# Refining a minibinder against a bacterial DUF3781 protein

The target is a bacterial DUF3781 domain-containing protein, possibly just one domain of it. Its site consists of an exposed strand edge, with helices and loops on one side and further strands on the other.

Target sequence: MIQNERLSSEDVKEHLERLKKIQLVQPDRINLHGVTLYGAVAGMIVENDADRYAYKQGLFVLRQKGNLVEIINDENFIPKEWKIE

Starting binder, 92 residues: HELEEIEEEIEALEELIEEFEDLPSSTNTILILVGDTLIVIPVPPGVDLPKPIIRRLRAIFGDDVIITVRYVRRRGRRYVIIVVRIRRRRRQ

Structure prediction before any mutation:
């Protein structure tokens, strides 16, 4: 069950599993040689444990406020790279 | 030409989306390709996240880029493919 407005640590975990599956796609079905995969998660209300977990796991965190979106990761954030090979 | 390269990238991302059809997720998804970087973002159902993202990309890159947006609908799921390419100037 996904809460539409709230980003939880469980939503972050679910997306990490999705990124792992994307990374394992066979190369001959995907012609994106040399492309680096990054992940992001989004919500209107970002729970503190979700924000911290996403940061630790190397995911960008997007917060939507009305019709605006911001990346809330600070300048020290280092995004994780998943390679598609 | 730049447009042919962009279309090839879009076709590759459409093939990637076909792999999503076998995943158990019902989440809508934005795929952003900037050069050799791909970003994948699940989209909350009640929000119009693609428009603010496209606006931000245009503000960051200005007139030096081509931004191509492709909307894809598969089995009740919505995907937005955004390809950002730096415009190539003619070389002399």
């Amino acid at each position: 069950m996904i809460q539409n407005e709230r980003l939880s640590s469980e939503d972050v975990k679910e997306h990490l599993e999705r990124l792992k599956k994307i990374q394992l796609v066979q190369p001959d079905r995907i012609n994106l040689h040399g492309v680096t995969l990054y992940g992001a998660v989004a919500g209107m209300i970002v729970e503190n444990d979700a924000d911290r977990y996403a940061y630790k796991q190397g995911l960008f965190v997007l917060r939507q406020k009305g019709n605006l979106v911001e990346i809330i990761n600070d300048e020290n954030f280092i995004p994780k790279e998943w390679k598609i090979e | 030409h730049e447009l042919e390269e962009i279309e090839e990238e879009i076709e590759a991302l459409e093939e990637l989306i076909e792999e999503f059809e076998d995943l158990p997720s019902s989440t809508n998804t934005i795929l952003i390709l900037v050069g050799d970087t791909l970003i994948v973002i699940p989209v909350p159902p009640g929000v119009d996240l693609p428009k603010p993202i496209i606006r931000r990309l245009r503000a960051i890159f200005g007139d030096d880029v081509i931004i191509t947006v492709r909307y894809v609908r598969r089995r009740g799921r919505r995907y937005v493919i955004i390809v950002v390419r730096i415009r190539r100037r003619r070389r002399q």

The binder's second strand pairs with target T36, Y38 and A40. Its first helix lies against target I22, V25, I30 and L32, and its second reaches target N67 and V69.

All structures and changes in binding here come from computation rather than measurement. Each candidate is made from the best design so far, called the template, and compared with it. Changes always refer to binder residues.

## 1. L13Q + L16F

In the binder's first helix, L13 grazes target L32 and L16 rests on target I30. How does L13Q + L16F alter the interaction?

The predicted interaction is greatly diminished, and the pair is dropped. The candidate cannot be placed on the target with confidence, so its contacts are unknown. Glutamine may bring polarity to a greasy patch, or phenylalanine may crowd it, but neither can be blamed alone.

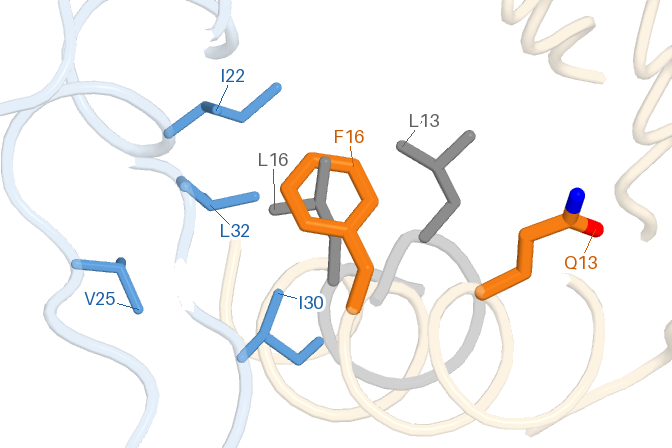
L13Q + L16F beside target I22, V25, I30 and L32, with old side chains gray, new ones orange and target residues blue. The close-ups each come from a single predicted structure, whose polar contacts are dashed; only those that persist from model to model count as bonds in the text.

## 2. L49W + P52F

In the binder's second helix, L49 touches target V69, while P52 touches target N67 and V69. Does L49W + P52F lose affinity?

No, it is predicted to gain affinity, and it becomes the template. Binder W49 keeps target V69 and adds target A42 and Q64, while F52 retains the proline's partners. Contacts along the first helix also shift. The broad tryptophan ring plausibly covers more surface, though this candidate cannot separate the two changes.

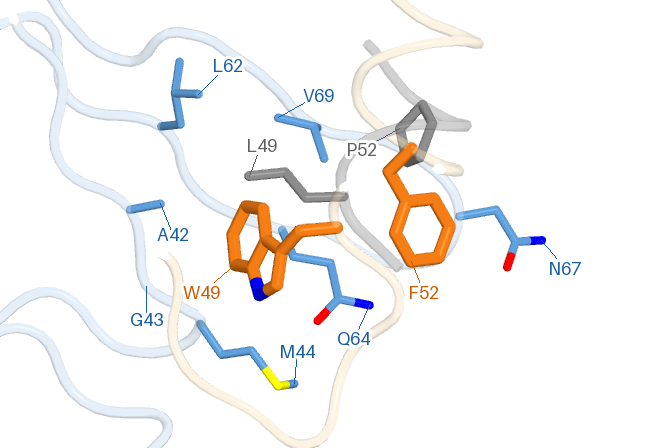
L49W + P52F with target A42, Q64, N67, V69 and their neighbors.

## 3. I39Y

Binder I39, in the pairing strand, only brushes target Y38. Does I39Y improve binding over the template?

No, predicted binding is on a par, and the template stays. Tyrosine lies against target Y38 and F60, while binder A12 loses target I30. Added aromatic contact need not bring a net gain.

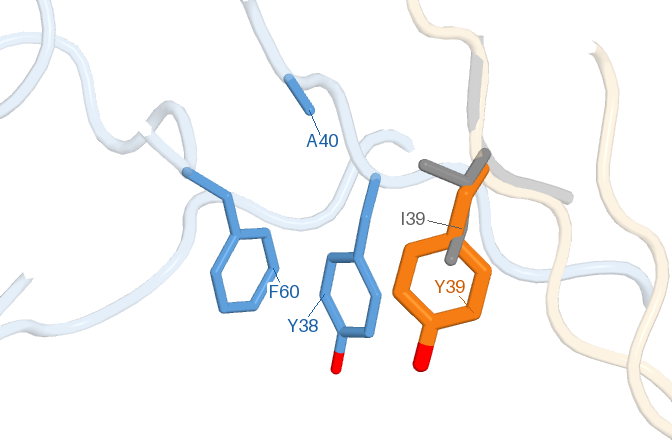
I39Y near target Y38, A40 and F60.

## 4. I39N

What happens to the interaction when I39N replaces that same isoleucine, with its light touch on target Y38?

The modelled interaction is much weaker, so isoleucine stays. Asparagine also brushes target Y38, and the contacts do not explain the loss. Isoleucine and tyrosine both suit strands and offer nonpolar surface, so small, polar asparagine may support the pairing strand less well.

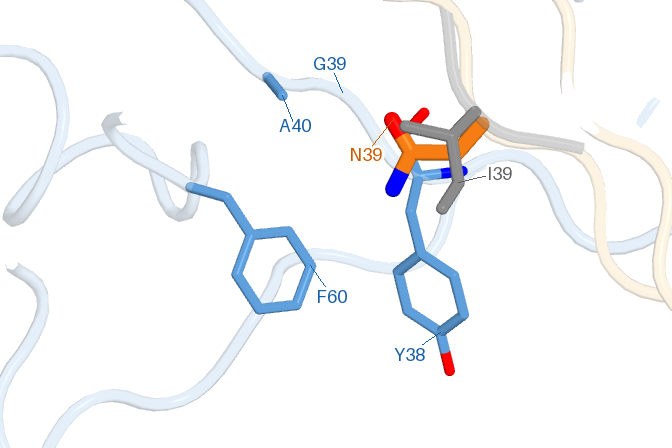
I39N near target Y38, G39, A40 and F60.

## 5. V84I

Binder V84, in the fourth strand, has no lasting contact with the target. Does V84I cost affinity?

No, predicted affinity is preserved, and the template is unchanged. Isoleucine does not engage the target either, so the extra methyl group probably matters little.

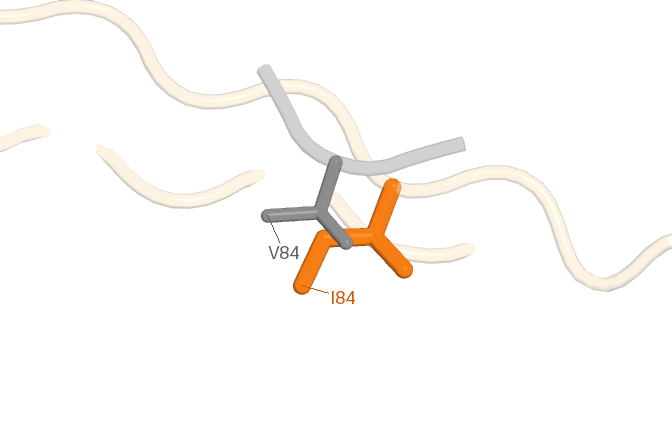
V84I, with no target residue close enough to be drawn.

## 6. I53W

Binder I53 sits in the second helix without a steady partner on the target. Does I53W bind better than the template?

No, predicted binding declines, and the change is discarded. Tryptophan reaches target L62, but binder W49 loses target Q64 and binder E15 loses its salt bridge to target R29, among other shifts. The bulky ring may win its contact by displacing useful ones.

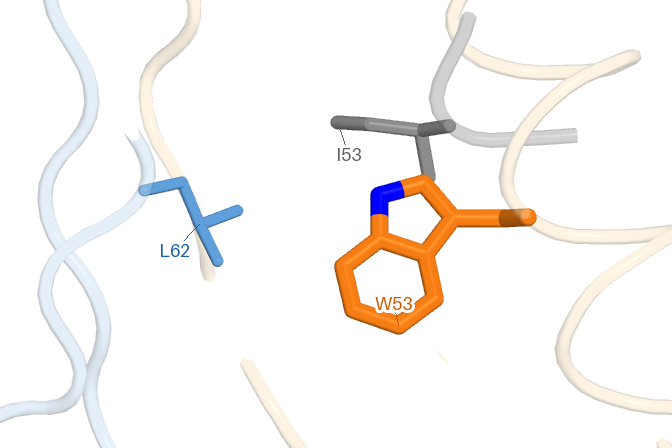
I53W beside target L62.

## 7. E19D + D36I

Binder E19, in the first helix, leans on target V25, and binder loop residue D36 shares a backbone hydrogen bond with target T36. How does E19D + D36I affect the interaction?

It is predicted to weaken, so neither change is kept. Both contacts survive, while binder I41 loses target L62 and binder L23 gains target K21. Aspartate favors helices less than glutamate does, and isoleucine may suit the loop poorly. Either could contribute.

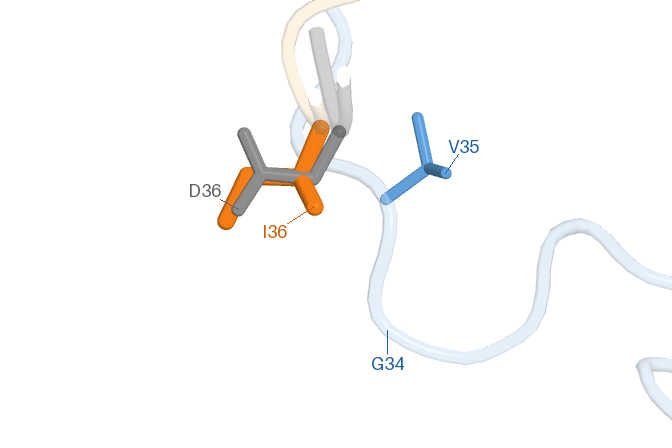
D36I beside target G34 and V35.

## 8. V40T

In the pairing strand, binder V40 touches target H15, I22 and L37, and its backbone hydrogen-bonds to target H15, Y38 and A40. Does V40T lose affinity?

No, computed affinity holds, and the template stays. Threonine, shaped like valine but carrying a hydroxyl, keeps the backbone bonds and adds a hydrogen bond to target H15. It gives up packing against target H15 and I22, so the effects may cancel.

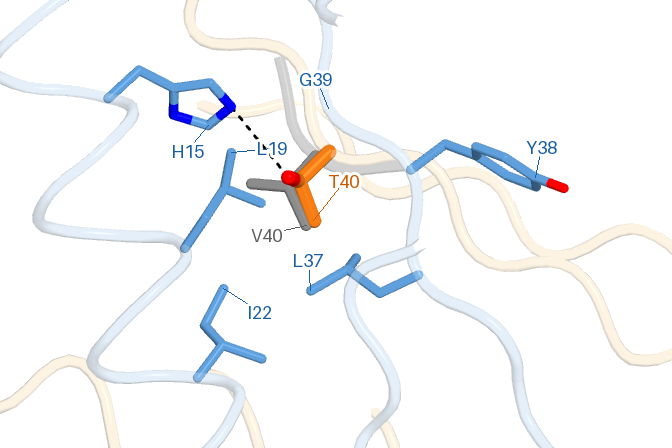
V40T among target H15, L19, I22, L37, Y38 and G39.

## 9. R55K

Binder R55, in the second helix, makes no persistent target contact. Does R55K improve on the template?

No, expected binding is about equal, and arginine remains. Lysine finds no steady partner either. It preserves the positive charge and suits a helix, which probably makes the exchange easy to accommodate.

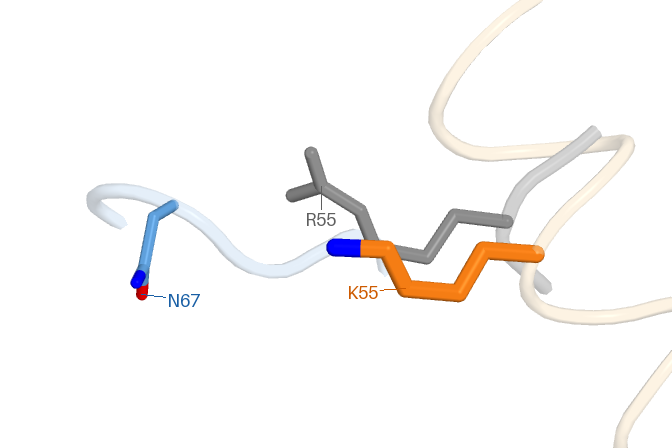
R55K near target N67.

## 10. E19Q

Binder E19 rests against target V25. How does removing its charge with E19Q alter the interaction?

The predicted interaction is essentially unaltered, and the template stands. Glutamine keeps the contact with target V25, suggesting that a side chain of this length can serve without a negative charge.

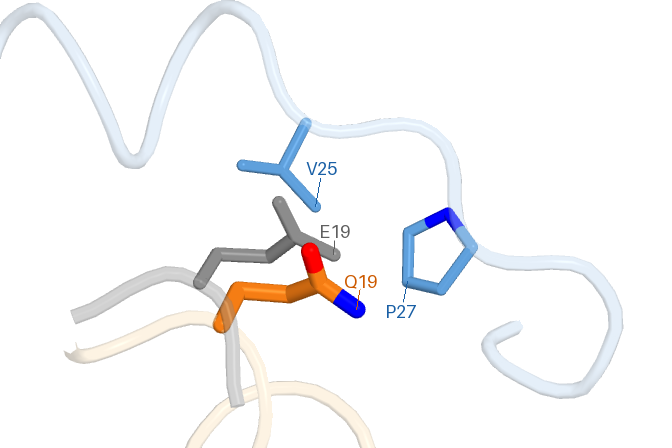
E19Q near target V25 and P27.

## 11. F52L

Binder F52 lies against target N67 and V69. Does F52L give up affinity along with the ring?

No, it gains predicted affinity and becomes the template. Leucine keeps both partners, while in the first helix binder A12 and L16 gain target L32 and binder E15 gains target I30. Binder F20 loses target R18. A smaller hydrophobic side chain may let the whole binder settle more favorably.

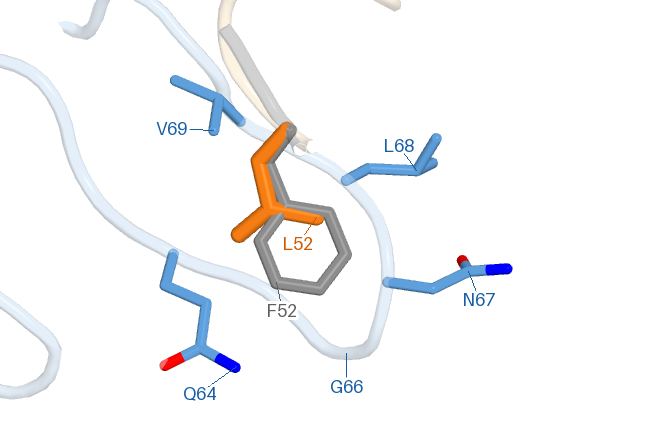
F52L with target Q64, G66, N67, L68 and V69.

## 12. D22E + R56K

Binder loop residue D22 skims target K21, and binder R56, in the second helix, skims target V69 and I71. Does D22E + R56K bind better than the template?

No, modelled binding is comparable, and the pair is set aside. Binder E22 has no steady target contact, while K56 settles against target I71. Both changes conserve charge at marginal contacts, which may explain the level result.

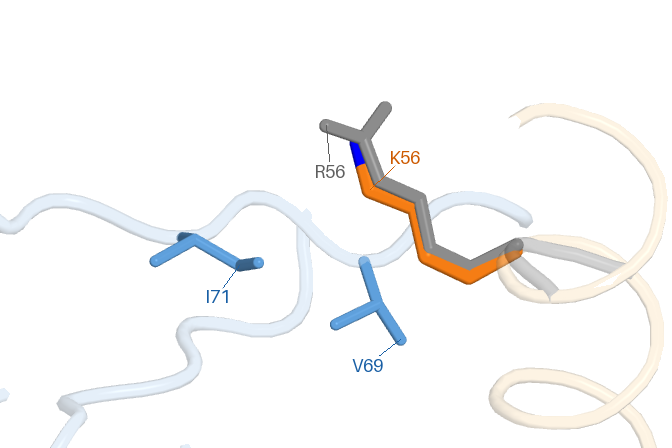
R56K beside target V69 and I71.

## 13. W49L

Binder W49 now spans target A42, G43, Q64 and V69. What does W49L, which restores the starting residue, do to the interaction?

The computed interaction is diminished, so tryptophan stays. Leucine reaches only target V69. This reversal isolates position 49 and supports the idea that the ring earns its place by covering surface that leucine cannot.

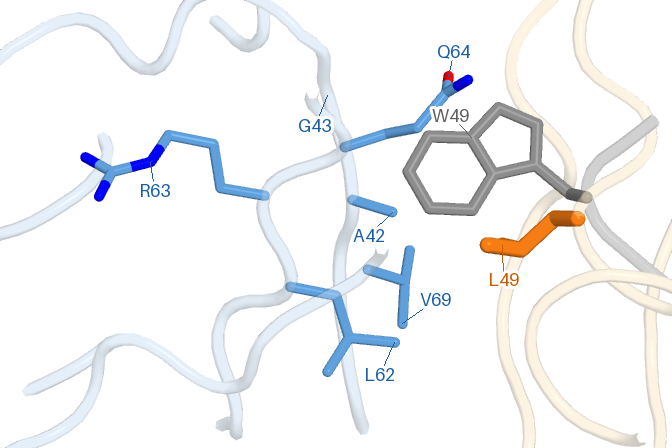
W49L with target A42, G43, L62, R63, Q64 and V69.

## 14. D36K

Binder D36 meets target T36 through a backbone hydrogen bond. Does reversing its charge with D36K lose affinity?

No, affinity is predicted to be preserved, and the template remains. Lysine keeps that bond, adds one to the backbone of target H33 and touches target G34 and V35. The cost of restraining a flexible side chain may offset these additions.

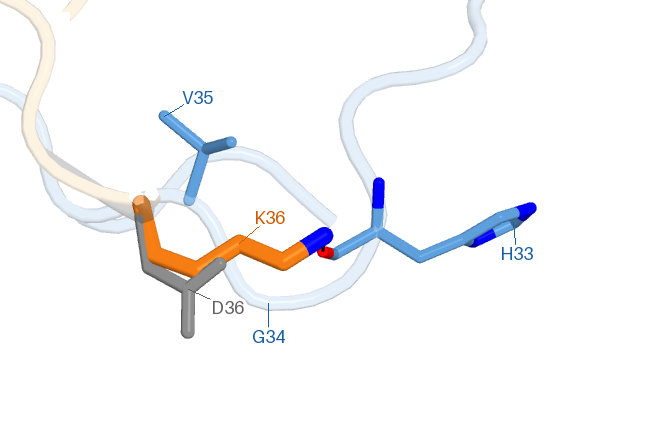
D36K beside target H33, G34 and V35.

## 15. P42A

Binder P42, toward the end of the pairing strand, rests on target H15. Does P42A improve binding over the template?

Yes, predicted binding improves, and this candidate becomes the template. Alanine still touches target H15 and now forms backbone hydrogen bonds with target A40 and A42. Proline has no amide hydrogen to donate and restricts the backbone, so replacing it probably lets the strand pairing extend. Elsewhere, target K21 gains a hydrogen bond from binder E19's backbone and a salt bridge with binder D22.

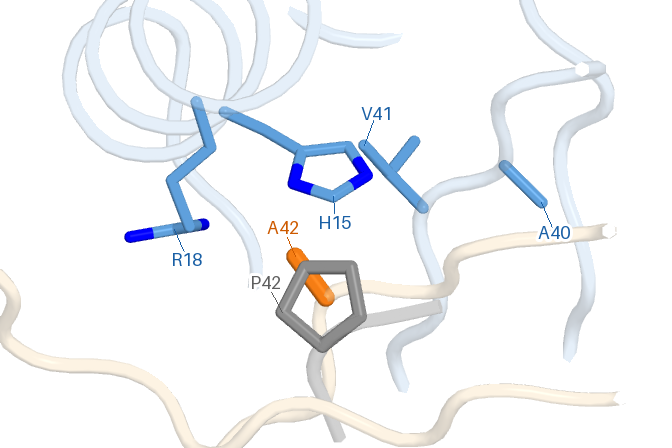
P42A near target H15, R18, A40 and V41.

## 16. F20L + D36K

Binder F20, in the first helix, contacts target R18 and I22, while binder D36 bonds to the backbone of target T36. How does F20L + D36K alter the interaction?

The predicted interaction is much the same, and neither change is carried forward. Leucine keeps the ring's partners and adds target K21. Lysine keeps the backbone bond and reaches target H33 and V35. An aromatic ring seems dispensable at position 20, at least in this combination.

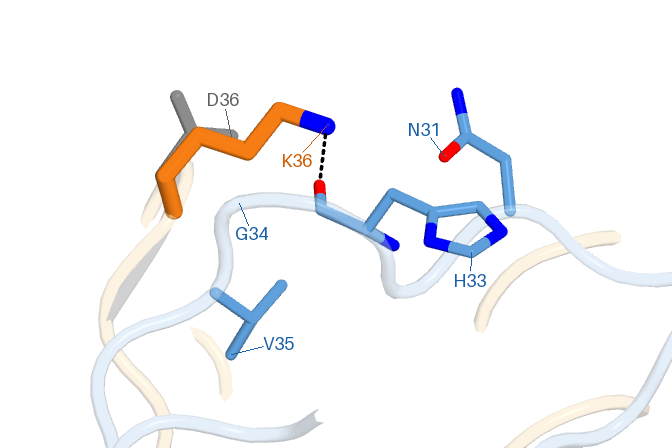
D36K near target N31, H33, G34 and V35.

## 17. A12F

Binder A12, in the first helix, touches target I30 and L32. Does the bulkier A12F lose affinity?

No, expected affinity is maintained, and alanine stays. Phenylalanine meets the same residues, while binder L16 loses target I30 and binder E15 gains a salt bridge to target R29. The extra bulk appears to redistribute contacts without improving the fit.

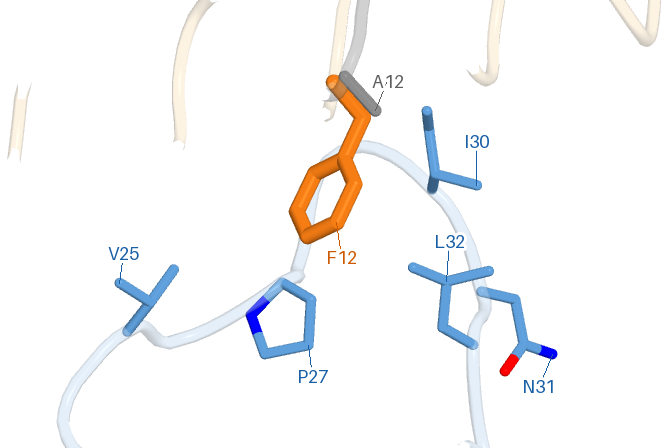
A12F with target V25, P27, I30, N31 and L32.

## 18. V40T

Binder V40 still touches target H15, I22 and L37. With alanine now at binder position 42, does V40T improve binding?

No, predicted binding is again on a par, and valine is retained. Threonine once more trades packing against target H15 and I22 for a hydrogen bond to that histidine. The backbone pairing survives in both templates, which may be why either residue serves.

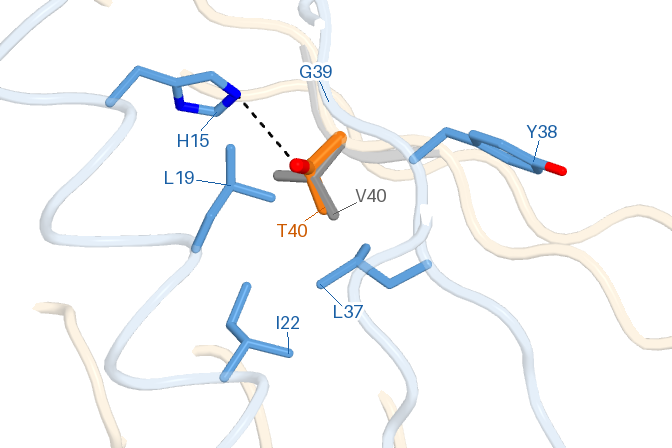
V40T beside target H15, L19, I22, L37, Y38 and G39.

## 19. V47M

Binder V47, in the loop before the second helix, has only glancing contact with target E5 and Q64. How does V47M affect the interaction?

The modelled interaction is about the same, so the template stays. Methionine lies against target M44 and Q64, but a long, flexible side chain at the rim may bury too little to matter.

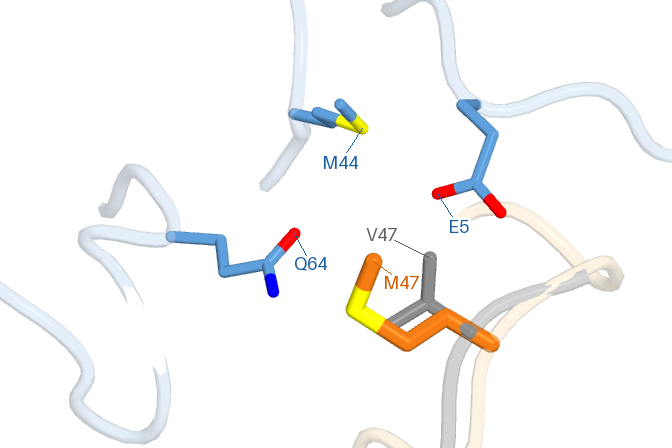
V47M near target E5, M44 and Q64.

## The resulting design

The best design is candidate 15, which carries P42A + L49W + P52L relative to the start. It is predicted to bind far better than the starting design, and its interface is modelled with confidence.

Final sequence: HELEEIEEEIEALEELIEEFEDLPSSTNTILILVGDTLIVIAVPPGVDWPKLIIRRLRAIFGDDVIITVRYVRRRGRRYVIIVVRIRRRRRQ

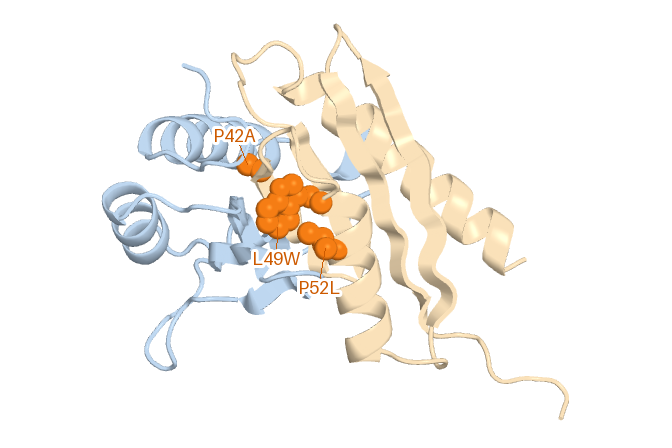
The whole final complex, with the target pale blue, the binder pale orange and side chains that differ from the start as orange spheres.

## What this target wants from a binder

The predictions favor a strand whose backbone, from binder position 36 to 42, pairs with target T36, Y38, A40 and A42. Binder position 42 does better with alanine, which can donate a backbone hydrogen bond, than with proline. Position 40 accepts valine or threonine, and position 39 accepts isoleucine or tyrosine but fares badly with asparagine.

On the binder's second helix, they favor a broad tryptophan at 49, covering target A42, G43, Q64 and V69, and leucine over phenylalanine at 52, beside target N67 and V69. Bulk has to suit its location, since tryptophan at binder position 53 lowers predicted binding.

On the first helix, they favor keeping binder L13 and L16 against the hydrophobic patch of target I22, V25, I30 and L32. The combinations L13Q + L16F and E19D + D36I are best avoided, although the responsible changes are not isolated. Extra contacts at the rim, such as those from D36K or V47M, bring no clear predicted gain.